Biochemist: The target is an archaeal DNA-binding transcriptional regulator of the Lrp family, possibly one domain of it: MSVGFVLINVTPGKERDVFDLLLKEPDIPEIYPLFGEYDLIAKVMVKDFDQLSDIVFNRIRKINGVTDTKTLTGGKF

The starting binder is an antibody Fv: VH: QVQLVQSGAEVKKPGSSVKVSCKASGGTSNRYDIHWVRQAPGQGLEWIGRIFILYDSTNYNQKFKGRATITADKSTSTAYMELSSLRSEDTAVYYCARGNVFGYGILSYWGQGTLVTVSS VL: QIQLTQSPSSLSASVGDRVTITCSASSSVSFFYWYQQKPGKAPKAWIYYTSNLQSGVPSRFSGSGSGTDYTLTISSLQPEDFATYYCQQRYGISLTFGGGTKVEIK

In silico complex, binder last:
């Protein structure tokens, strides 16, 4: 089991649409609106880094309205 | 501390509607999902739907699609669940519930429940 | 919609017994949870992400499972553990509860 945290920036006005699509992802248990430089943070729970990378590049970043992401790995909470 | 306070018990006739309120207090309550779950007497738990108040984002159990309407008032952090075309099998305790700070998939905080009785 | 089947629907046990409750999903699920409910009370969150105990849950409780098959175990049953236990799954925005397992005093 691997955990990544993905910081997500969103086109102004698309926050709800992006949140709703992320909520449907079966590997994303937690999504939080943030205050500050990023709009959302998502916890991604996967079996390995390849799956994390696939989710970030092929699912999260493909969502209409996602402008930028930053992936943080190795954190344990 | 997080508190969910629900409106009082209701007695309704078949074919009517009921609207139950759930006021969330303590902390940043509009940043969490509010879920509605019911429990008929002697029966299990049944998920009705949810709302994320900040974004007005809703989803429903397909069983209740067309009969349940979940809304919210952002300024008061109050969620509402309206169930229309009531039948006797809709008699249940209706709960609102909310996740915790880090895991909104498990429902950590529950309202006291609202008994809705549907009888002729 | 994913169906959850809990087994058994009820059981009788003595203080000190090891109790195991199972929950089977009709297809693989993403996240799995357990709740405890006592008569006249709202359910309490008990176990999240399959095996993590909520704050205040005694260490005699454990959860395990993957894919479609999940269990809750009480290693040495105590008087305060007599309750109904519900499993719950999440797959995207869809939540489903199991039918419940009532644990009664023998």
């Amino acid at each position: 089991m691997s955990v990544g945290f993905v910081l997500i920036n969103v086109t102004p006005g698309k926050e709800r649409d992006v949140f709703d699509l992320l909520l449907k992802e079966p590997d994303i248990p937690e999504i939080y609106p943030l205050f500050g430089e990023y709009d959302l943070i998502a916890k991604v729970m996967v079996k390995d880094f390849d799956q994390l990378s696939d989710i970030v590049f092929n699912r999260i970043r493909k969502i209409n309205g996602v402008t930028d992401t930053k992936t943080l790995t190795g954190g344990k909470f | 501390q997080v508190q969910l306070v629900q409106s009082g018990a209701e007695v309704k006739k078949p074919g009517s509607s009921v609207k139950v309120s759930c006021k969330a207090s303590g902390g940043t309550s509009n940043r969490y999902d509010i879920h509605w779950v019911r429990q008929a007497p002697g029966q299990g738990l049944e998920w009705i739907g949810r709302i994320f108040i900040l974004y007005d984002s809703t989803n429903y159990n397909q069983k209740f699609k067309g009969r349940a309407t979940i809304t919210a008032d952002k300024s008061t952090s109050t969620a509402y669940m309206e169930l229309s075309s009531l039948r006797s099998e809709d008699t249940a305790v209706y709960y609102c519930a909310r996740g915790n700070v880090f895991g909104y998939g498990i429902l950590s905080y529950w309202g006291q429940g609202t008994l809705v009785t549907v009888s002729s | 919609q994913i169906q959850l089947t809990q087994s058994p629907s009820s059981l009788s046990a003595s203080v000190g017994d090891r109790v195991t409750i199972t929950c089977s999903a009709s297809s693989s699920v993403s996240f799995f949870y357990w709740y405890q409910q006592k008569p006249g009370k709202a359910p309490k969150a008990w176990i999240y992400y399959t095996s993590n105990l909520q704050s205040g849950v005694p260490s005699r409780f454990s959860g395990s499972g993957s894919g479609t098959d999940y269990t809750l175990t009480i290693s040495s049953l105590q008087p305060e553990d007599f309750a109904t236990y519900y499993c719950q799954q999440r797959y995207g925005i869809s939540l489903t509860f199991g039918g419940g397992t009532k644990v009664e005093i023998k």

Where do they meet?

Structural biologist: All structures and binding effects here are predicted by computation, not measured. Binder residues carry H: or L: for the heavy or light chain, target residues have no prefix, and numbering is sequential along each chain.

CDR-H2 lies against the helix bearing R16, F19 and D20, and against P33. CDR-H3 reaches the strand residue Y32, while the light chain covers the loop from P26 to P29.

Biochemist: What does L:S94D do?

Structural biologist: L:S94, in CDR-L3, has no stable target contact. The mutant ranks better and becomes the baseline. The aspartate makes no lasting contact either, but L:F31 gains M45 and L:R90 adds contacts with I28 and P29, so the benefit may be indirect.

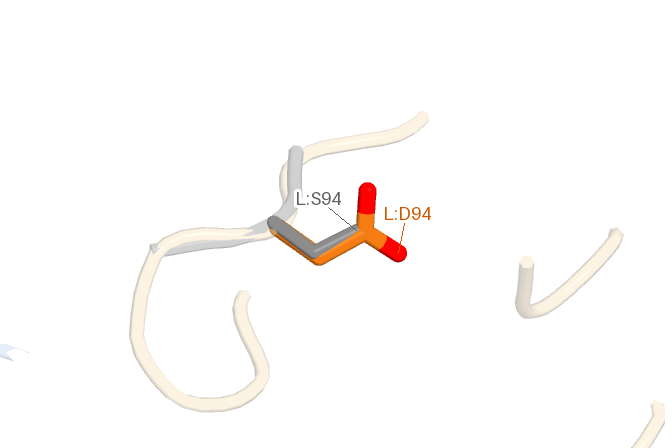
L:S94D, with the old side chain gray and the new one orange; target residues, blue in close-ups, are too distant to appear here. In every panel, a dashed line is a polar contact in that particular model; only those that persist from model to model count as bonds in the text.

Biochemist: And H:Y104N?

Structural biologist: H:Y104, in CDR-H3, rests on L23. Predicted affinity increases, and the mutation is kept. The asparagine hydrogen-bonds to K43 and makes a backbone hydrogen bond with E30, as does H:G103, while H:F102 reaches F5. A smaller polar residue seems to let the loop settle against the strands.

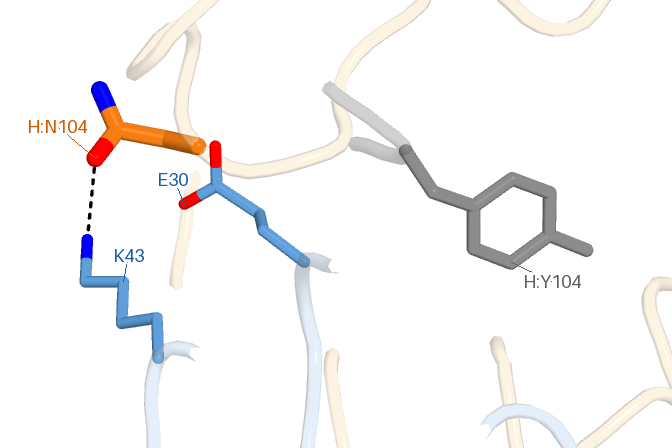
H:Y104N with E30 and K43, the old binder overlaid on the new pose.

Biochemist: What about H:S57K + L:R90L?

Structural biologist: H:S57, in CDR-H2, touches F19 and hydrogen-bonds to D20. L:R90, in CDR-L3, lies against P29 and bonds to its backbone. The predicted effect is strongly negative, so the baseline stands. No reliable binding pose emerges. Disturbing two polar anchors may be responsible, but their shares cannot be separated.

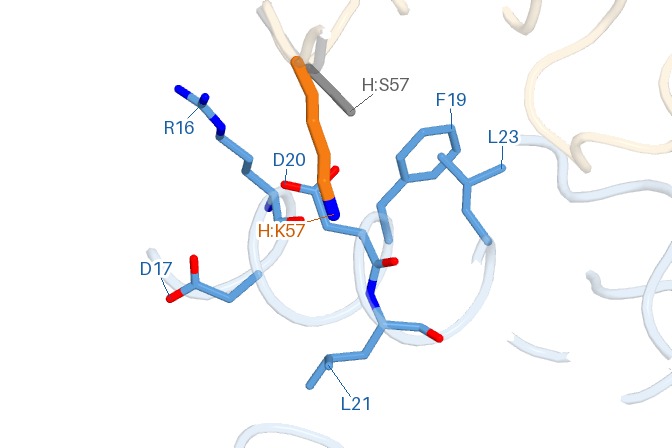
H:S57K placed on the earlier pose, with R16, D17, F19, D20, L21 and L23.

Biochemist: How does H:N100D + H:N104Y fare?

Structural biologist: In CDR-H3, H:N100 has a backbone hydrogen bond with Y32, and H:N104 bonds to E30 and K43. The mutant ranks far worse and is dropped. It cannot be placed with confidence. Restoring tyrosine undoes an earlier gain, which probably contributes; the aspartate's own effect is unknown.

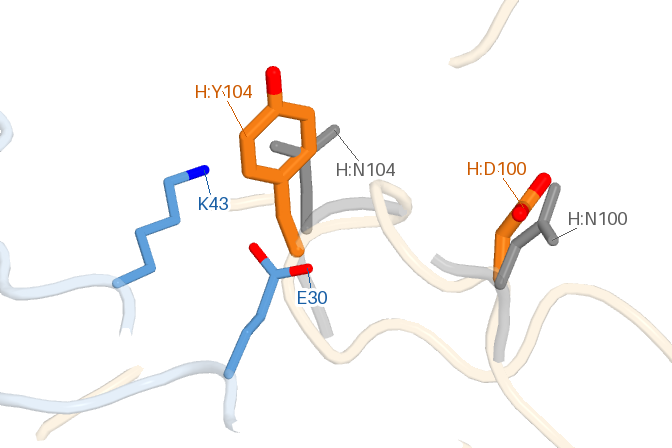
H:N100D + H:N104Y placed on the earlier pose, with E30 and K43.

Biochemist: What happens with L:S30I?

Structural biologist: L:S30, in CDR-L1, touches P26 and hydrogen-bonds to its backbone. The modelled interface deteriorates, so serine stays. Isoleucine still touches P26, but its side chain cannot hydrogen-bond, which is the likely cost. L:F31 also loses I28.

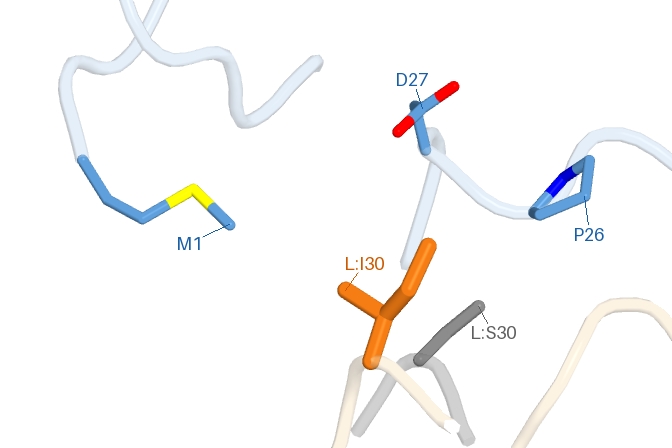
L:S30I with M1, P26 and D27.

Biochemist: And H:Y55F + L:S30R?

Structural biologist: H:Y55, in CDR-H2, sits against E15, R16, F19 and L40, while L:S30 holds P26. The predicted effect is positive, and both mutations enter the baseline. Phenylalanine keeps those contacts without the hydroxyl. Arginine still touches P26, and trades the serine's bond for a salt bridge with D27 and a hydrogen bond to the M45 backbone. That charge pairing plausibly helps, though this mutant isolates neither change.

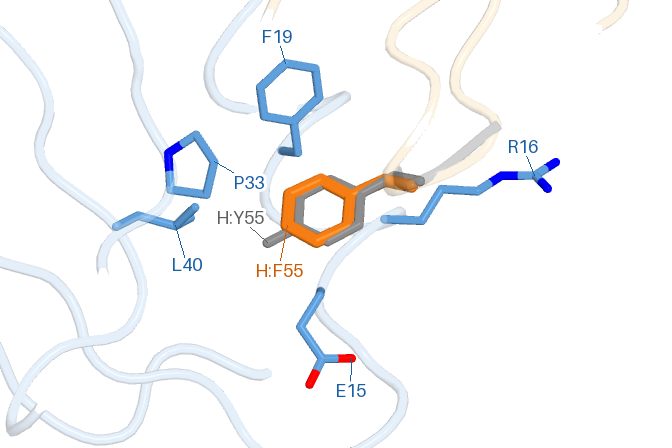
H:Y55F with E15, R16, F19, P33 and L40.

Biochemist: What does H:G105R change?

Structural biologist: H:G105, in CDR-H3, only grazes E30. Predicted affinity decreases sharply, and glycine is retained. Arginine contacts L23 and bonds to the backbones of L23, I28 and P29, but H:F52 and H:L54 lose P33, and H:R31 loses F35. Making room for it apparently displaces useful heavy-chain packing.

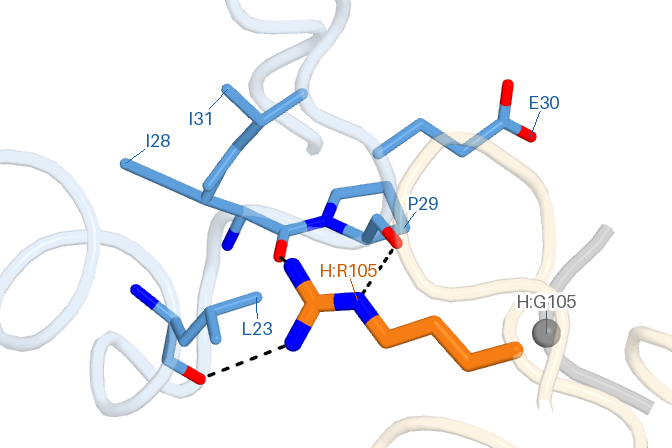
H:G105R with L23 and I28 through I31, the old binder overlaid on the new pose.

Biochemist: How about H:G105K + L:Y49W?

Structural biologist: H:G105 skims E30. L:Y49, in CDR-L2, lies against P29 and M45 and hydrogen-bonds to E30 and K43. This pair ranks much worse and is discarded. With no dependable pose, I can only suggest that lysine crowds the loop, or that tryptophan cannot reproduce the tyrosine's bonds.

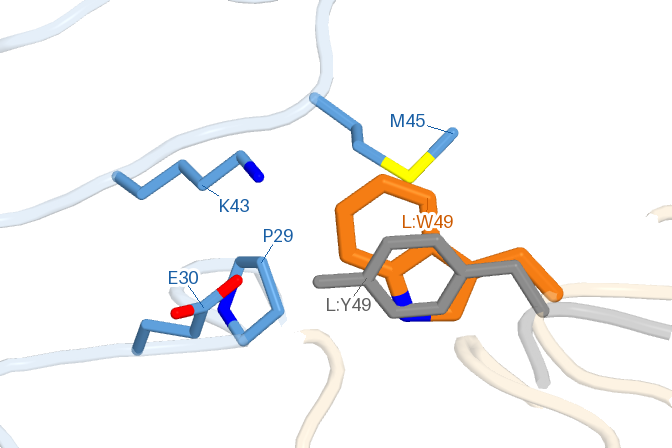
L:Y49W with P29, E30, K43 and M45.

Biochemist: And H:L54F + H:N100E?

Structural biologist: H:L54, in CDR-H2, touches P33, and H:N100 has its backbone bond with Y32. The modelled interface improves, making this the baseline. Phenylalanine stays on P33, while glutamate only brushes E30 and Y32. H:F52 gains Y32, and H:F55 gains P33 and a backbone bond with R16, although L:Y49 lets go of P29 and E30. Aromatic rings pack well against proline, which may explain the gain, but either mutation could be responsible.

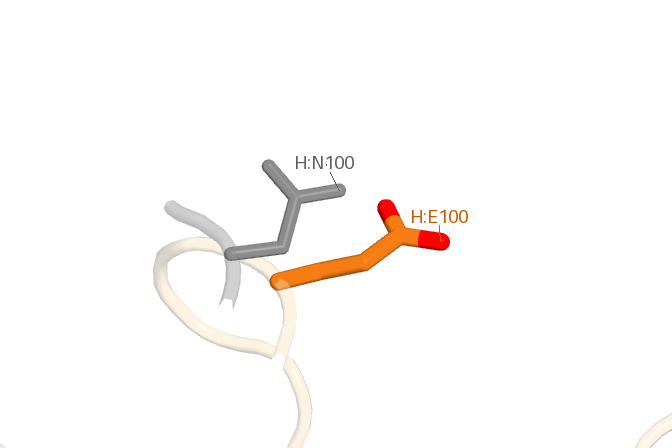
H:N100E, with no target residue near enough to draw.

Biochemist: What comes of H:S57Y + L:R30S?

Structural biologist: H:S57 contacts F19 and D20; L:R30 engages P26, D27 and M45. Predicted affinity decreases greatly, so neither is kept. Tyrosine preserves the D20 bond and reaches L23, but H:F52 loses Y32 and P33. Serine holds only P26. Both the lost salt bridge and extra bulk beside the helix could matter.

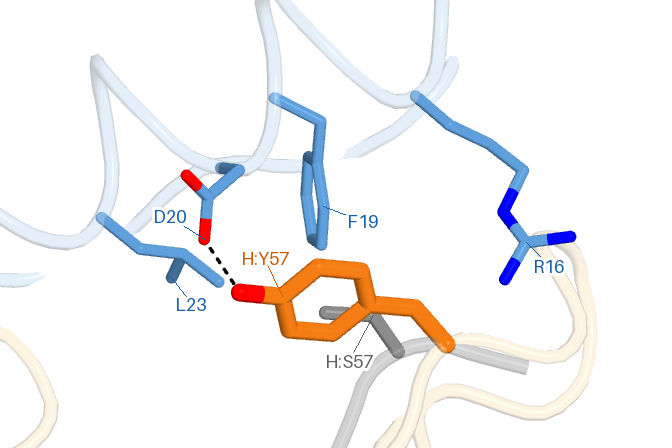
H:S57Y with R16, F19, D20 and L23.

Biochemist: What about L:G92L?

Structural biologist: L:G92, in CDR-L3, lightly touches the stretch from L23 to P26. The mutant ranks far worse, leaving the baseline unchanged. Leucine packs against K24, E25 and P26, while H:F102 loses E30 and H:F52 loses Y32. Filling this space seems to weaken the heavy chain's modelled hold on the strand.

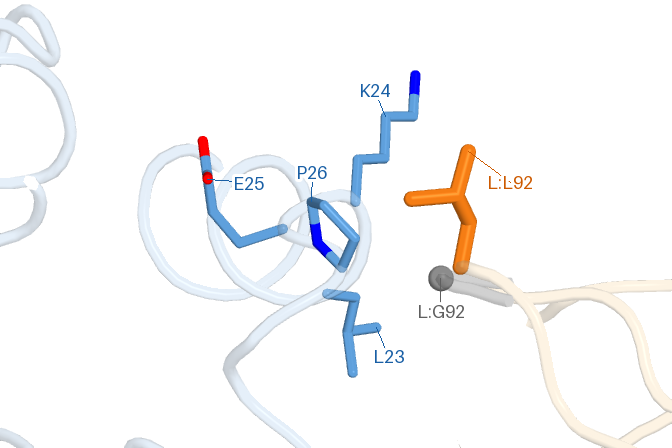
L:G92L with L23, K24, E25 and P26.

Biochemist: And L:R30G?

Structural biologist: L:R30 touches P26, pairs with D27 and bonds to the M45 backbone. The predicted effect is negative, so arginine remains. Glycine scarcely reaches P26. Neighbouring aromatics pick up contacts, apparently too little to compensate, which supports a contribution from the arginine itself.

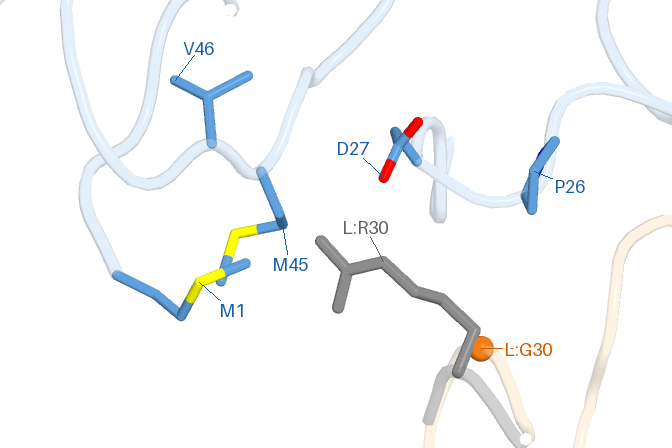
L:R30G with M1, P26, D27, M45 and V46.

Biochemist: How does H:R50I do?

Structural biologist: H:R50, in CDR-H2, has only marginal contact with F19 and L23. The modelled interface deteriorates, and the mutation is dropped. Isoleucine makes no persistent contact, and H:F52 shifts from Y32 and P33 to L23. The arginine may help position that ring.

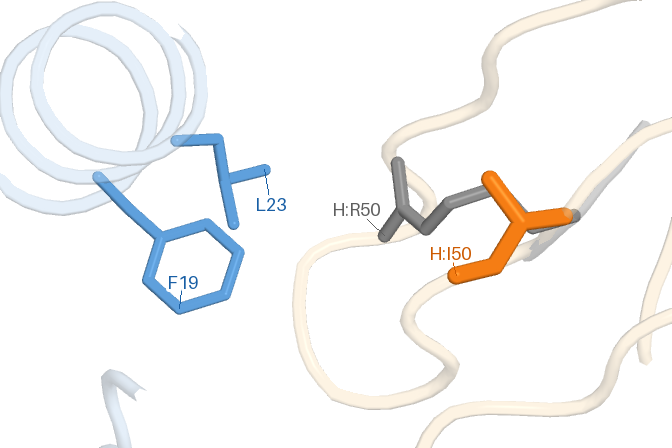
H:R50I with F19 and L23.

Biochemist: What happens with H:F102M + L:R30S?

Structural biologist: H:F102, in CDR-H3, nestles among F5, E30, Y32, I41 and K43, with backbone bonds to E30 and Y32. L:R30 holds P26, D27 and M45. Predicted affinity decreases steeply, and the baseline stands. Methionine lies on Y32 and P33 and pairs backbone to backbone with I31, serine moves to K24, and H:N104 loses K43. A flexible chain probably fills the ring's site poorly, though the arginine is lost too.

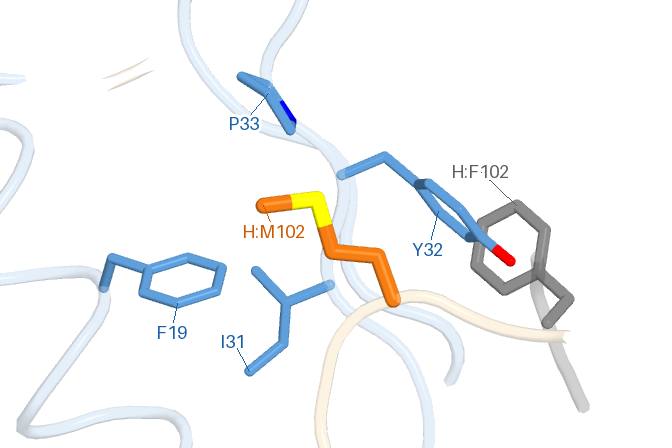
H:F102M with F19, I31, Y32 and P33, the old binder overlaid on the new pose.

Biochemist: And L:F31V + L:G92R?

Structural biologist: L:F31, in CDR-L1, covers P29 and M45, while L:G92 skirts L23 through P26. The predicted effect is strongly negative, so both are rejected. The pose is too uncertain to assign contacts. Valine may be too short, and arginine may intrude as leucine seems to.

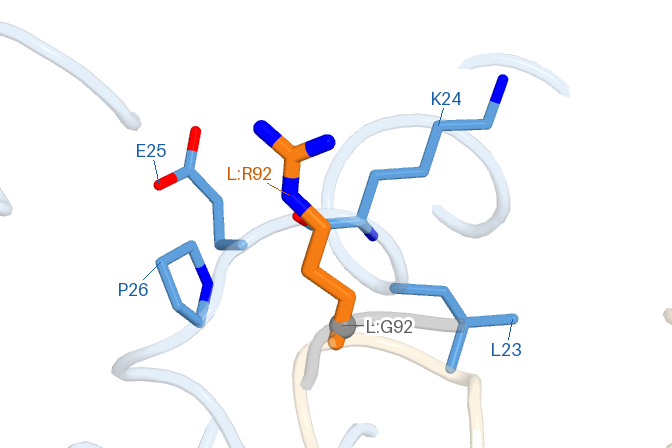
L:G92R with L23, K24, E25 and P26.

Biochemist: What does H:S57F + L:Y49V do?

Structural biologist: H:S57 touches F19 and bonds to D20; L:Y49 touches M45 and bonds to K43. The mutant ranks far worse and is set aside. It has no trustworthy pose. Neither new side chain can hydrogen-bond, and their altered sizes may also fit badly.

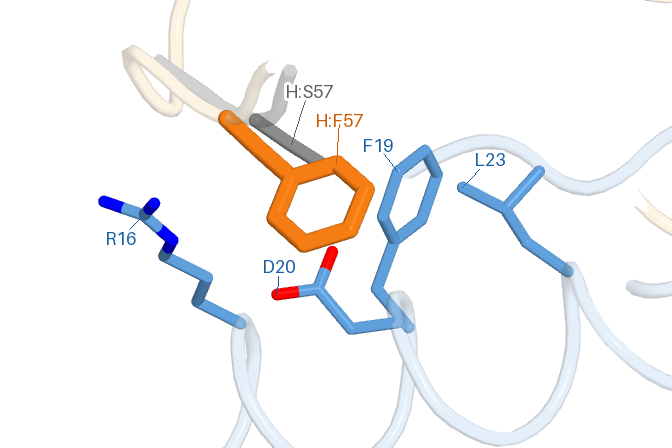
H:S57F placed on the earlier pose, with R16, F19, D20 and L23.

Biochemist: Which design is best overall?

Structural biologist: The one carrying H:L54F + H:Y55F + H:N100E + H:Y104N + L:S30R + L:S94D. It ranks far better than the start, with a confidently predicted interface. Its sequence is: VH: QVQLVQSGAEVKKPGSSVKVSCKASGGTSNRYDIHWVRQAPGQGLEWIGRIFIFFDSTNYNQKFKGRATITADKSTSTAYMELSSLRSEDTAVYYCARGEVFGNGILSYWGQGTLVTVSS VL: QIQLTQSPSSLSASVGDRVTITCSASSSVRFFYWYQQKPGKAPKAWIYYTSNLQSGVPSRFSGSGSGTDYTLTISSLQPEDFATYYCQQRYGIDLTFGGGTKVEIK

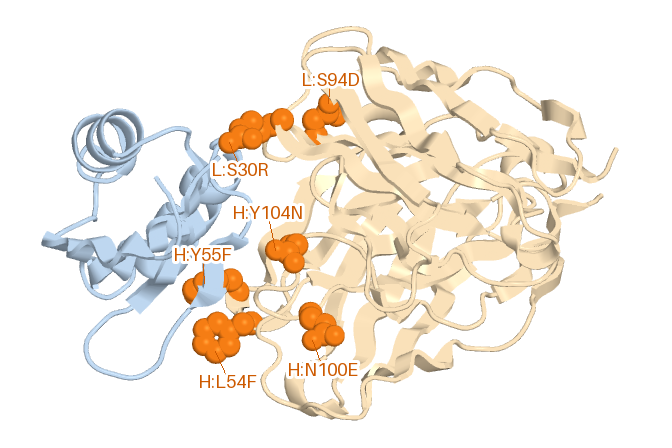
The whole final complex, with the target pale blue, the binder pale orange and side chains that differ from the start as orange spheres.

Biochemist: So what does this target want from a binder?

Structural biologist: The predictions favor aromatic packing bordered by polar anchors. H:F52, H:F54 and H:F55 cover the patch around F19 and P33, H:F102 sits among F5, Y32 and I41, and L:F31 covers P29 and M45. Around them, the favored design has a compact amide at H:104 for E30 and K43, and a long, positive side chain at L:30 for D27. It retains hydrogen bonds from H:S57, L:Y49 and L:R90, although these residues, like the mutated rings, are only tested in pairs.

Residues with little direct contact count too: the predictions prefer aspartate to serine at L:94, and arginine to isoleucine at H:50. They disfavor stripping away the polar anchors or replacing H:G105 and L:G92 with bulky residues, whose new local contacts come with lost packing elsewhere.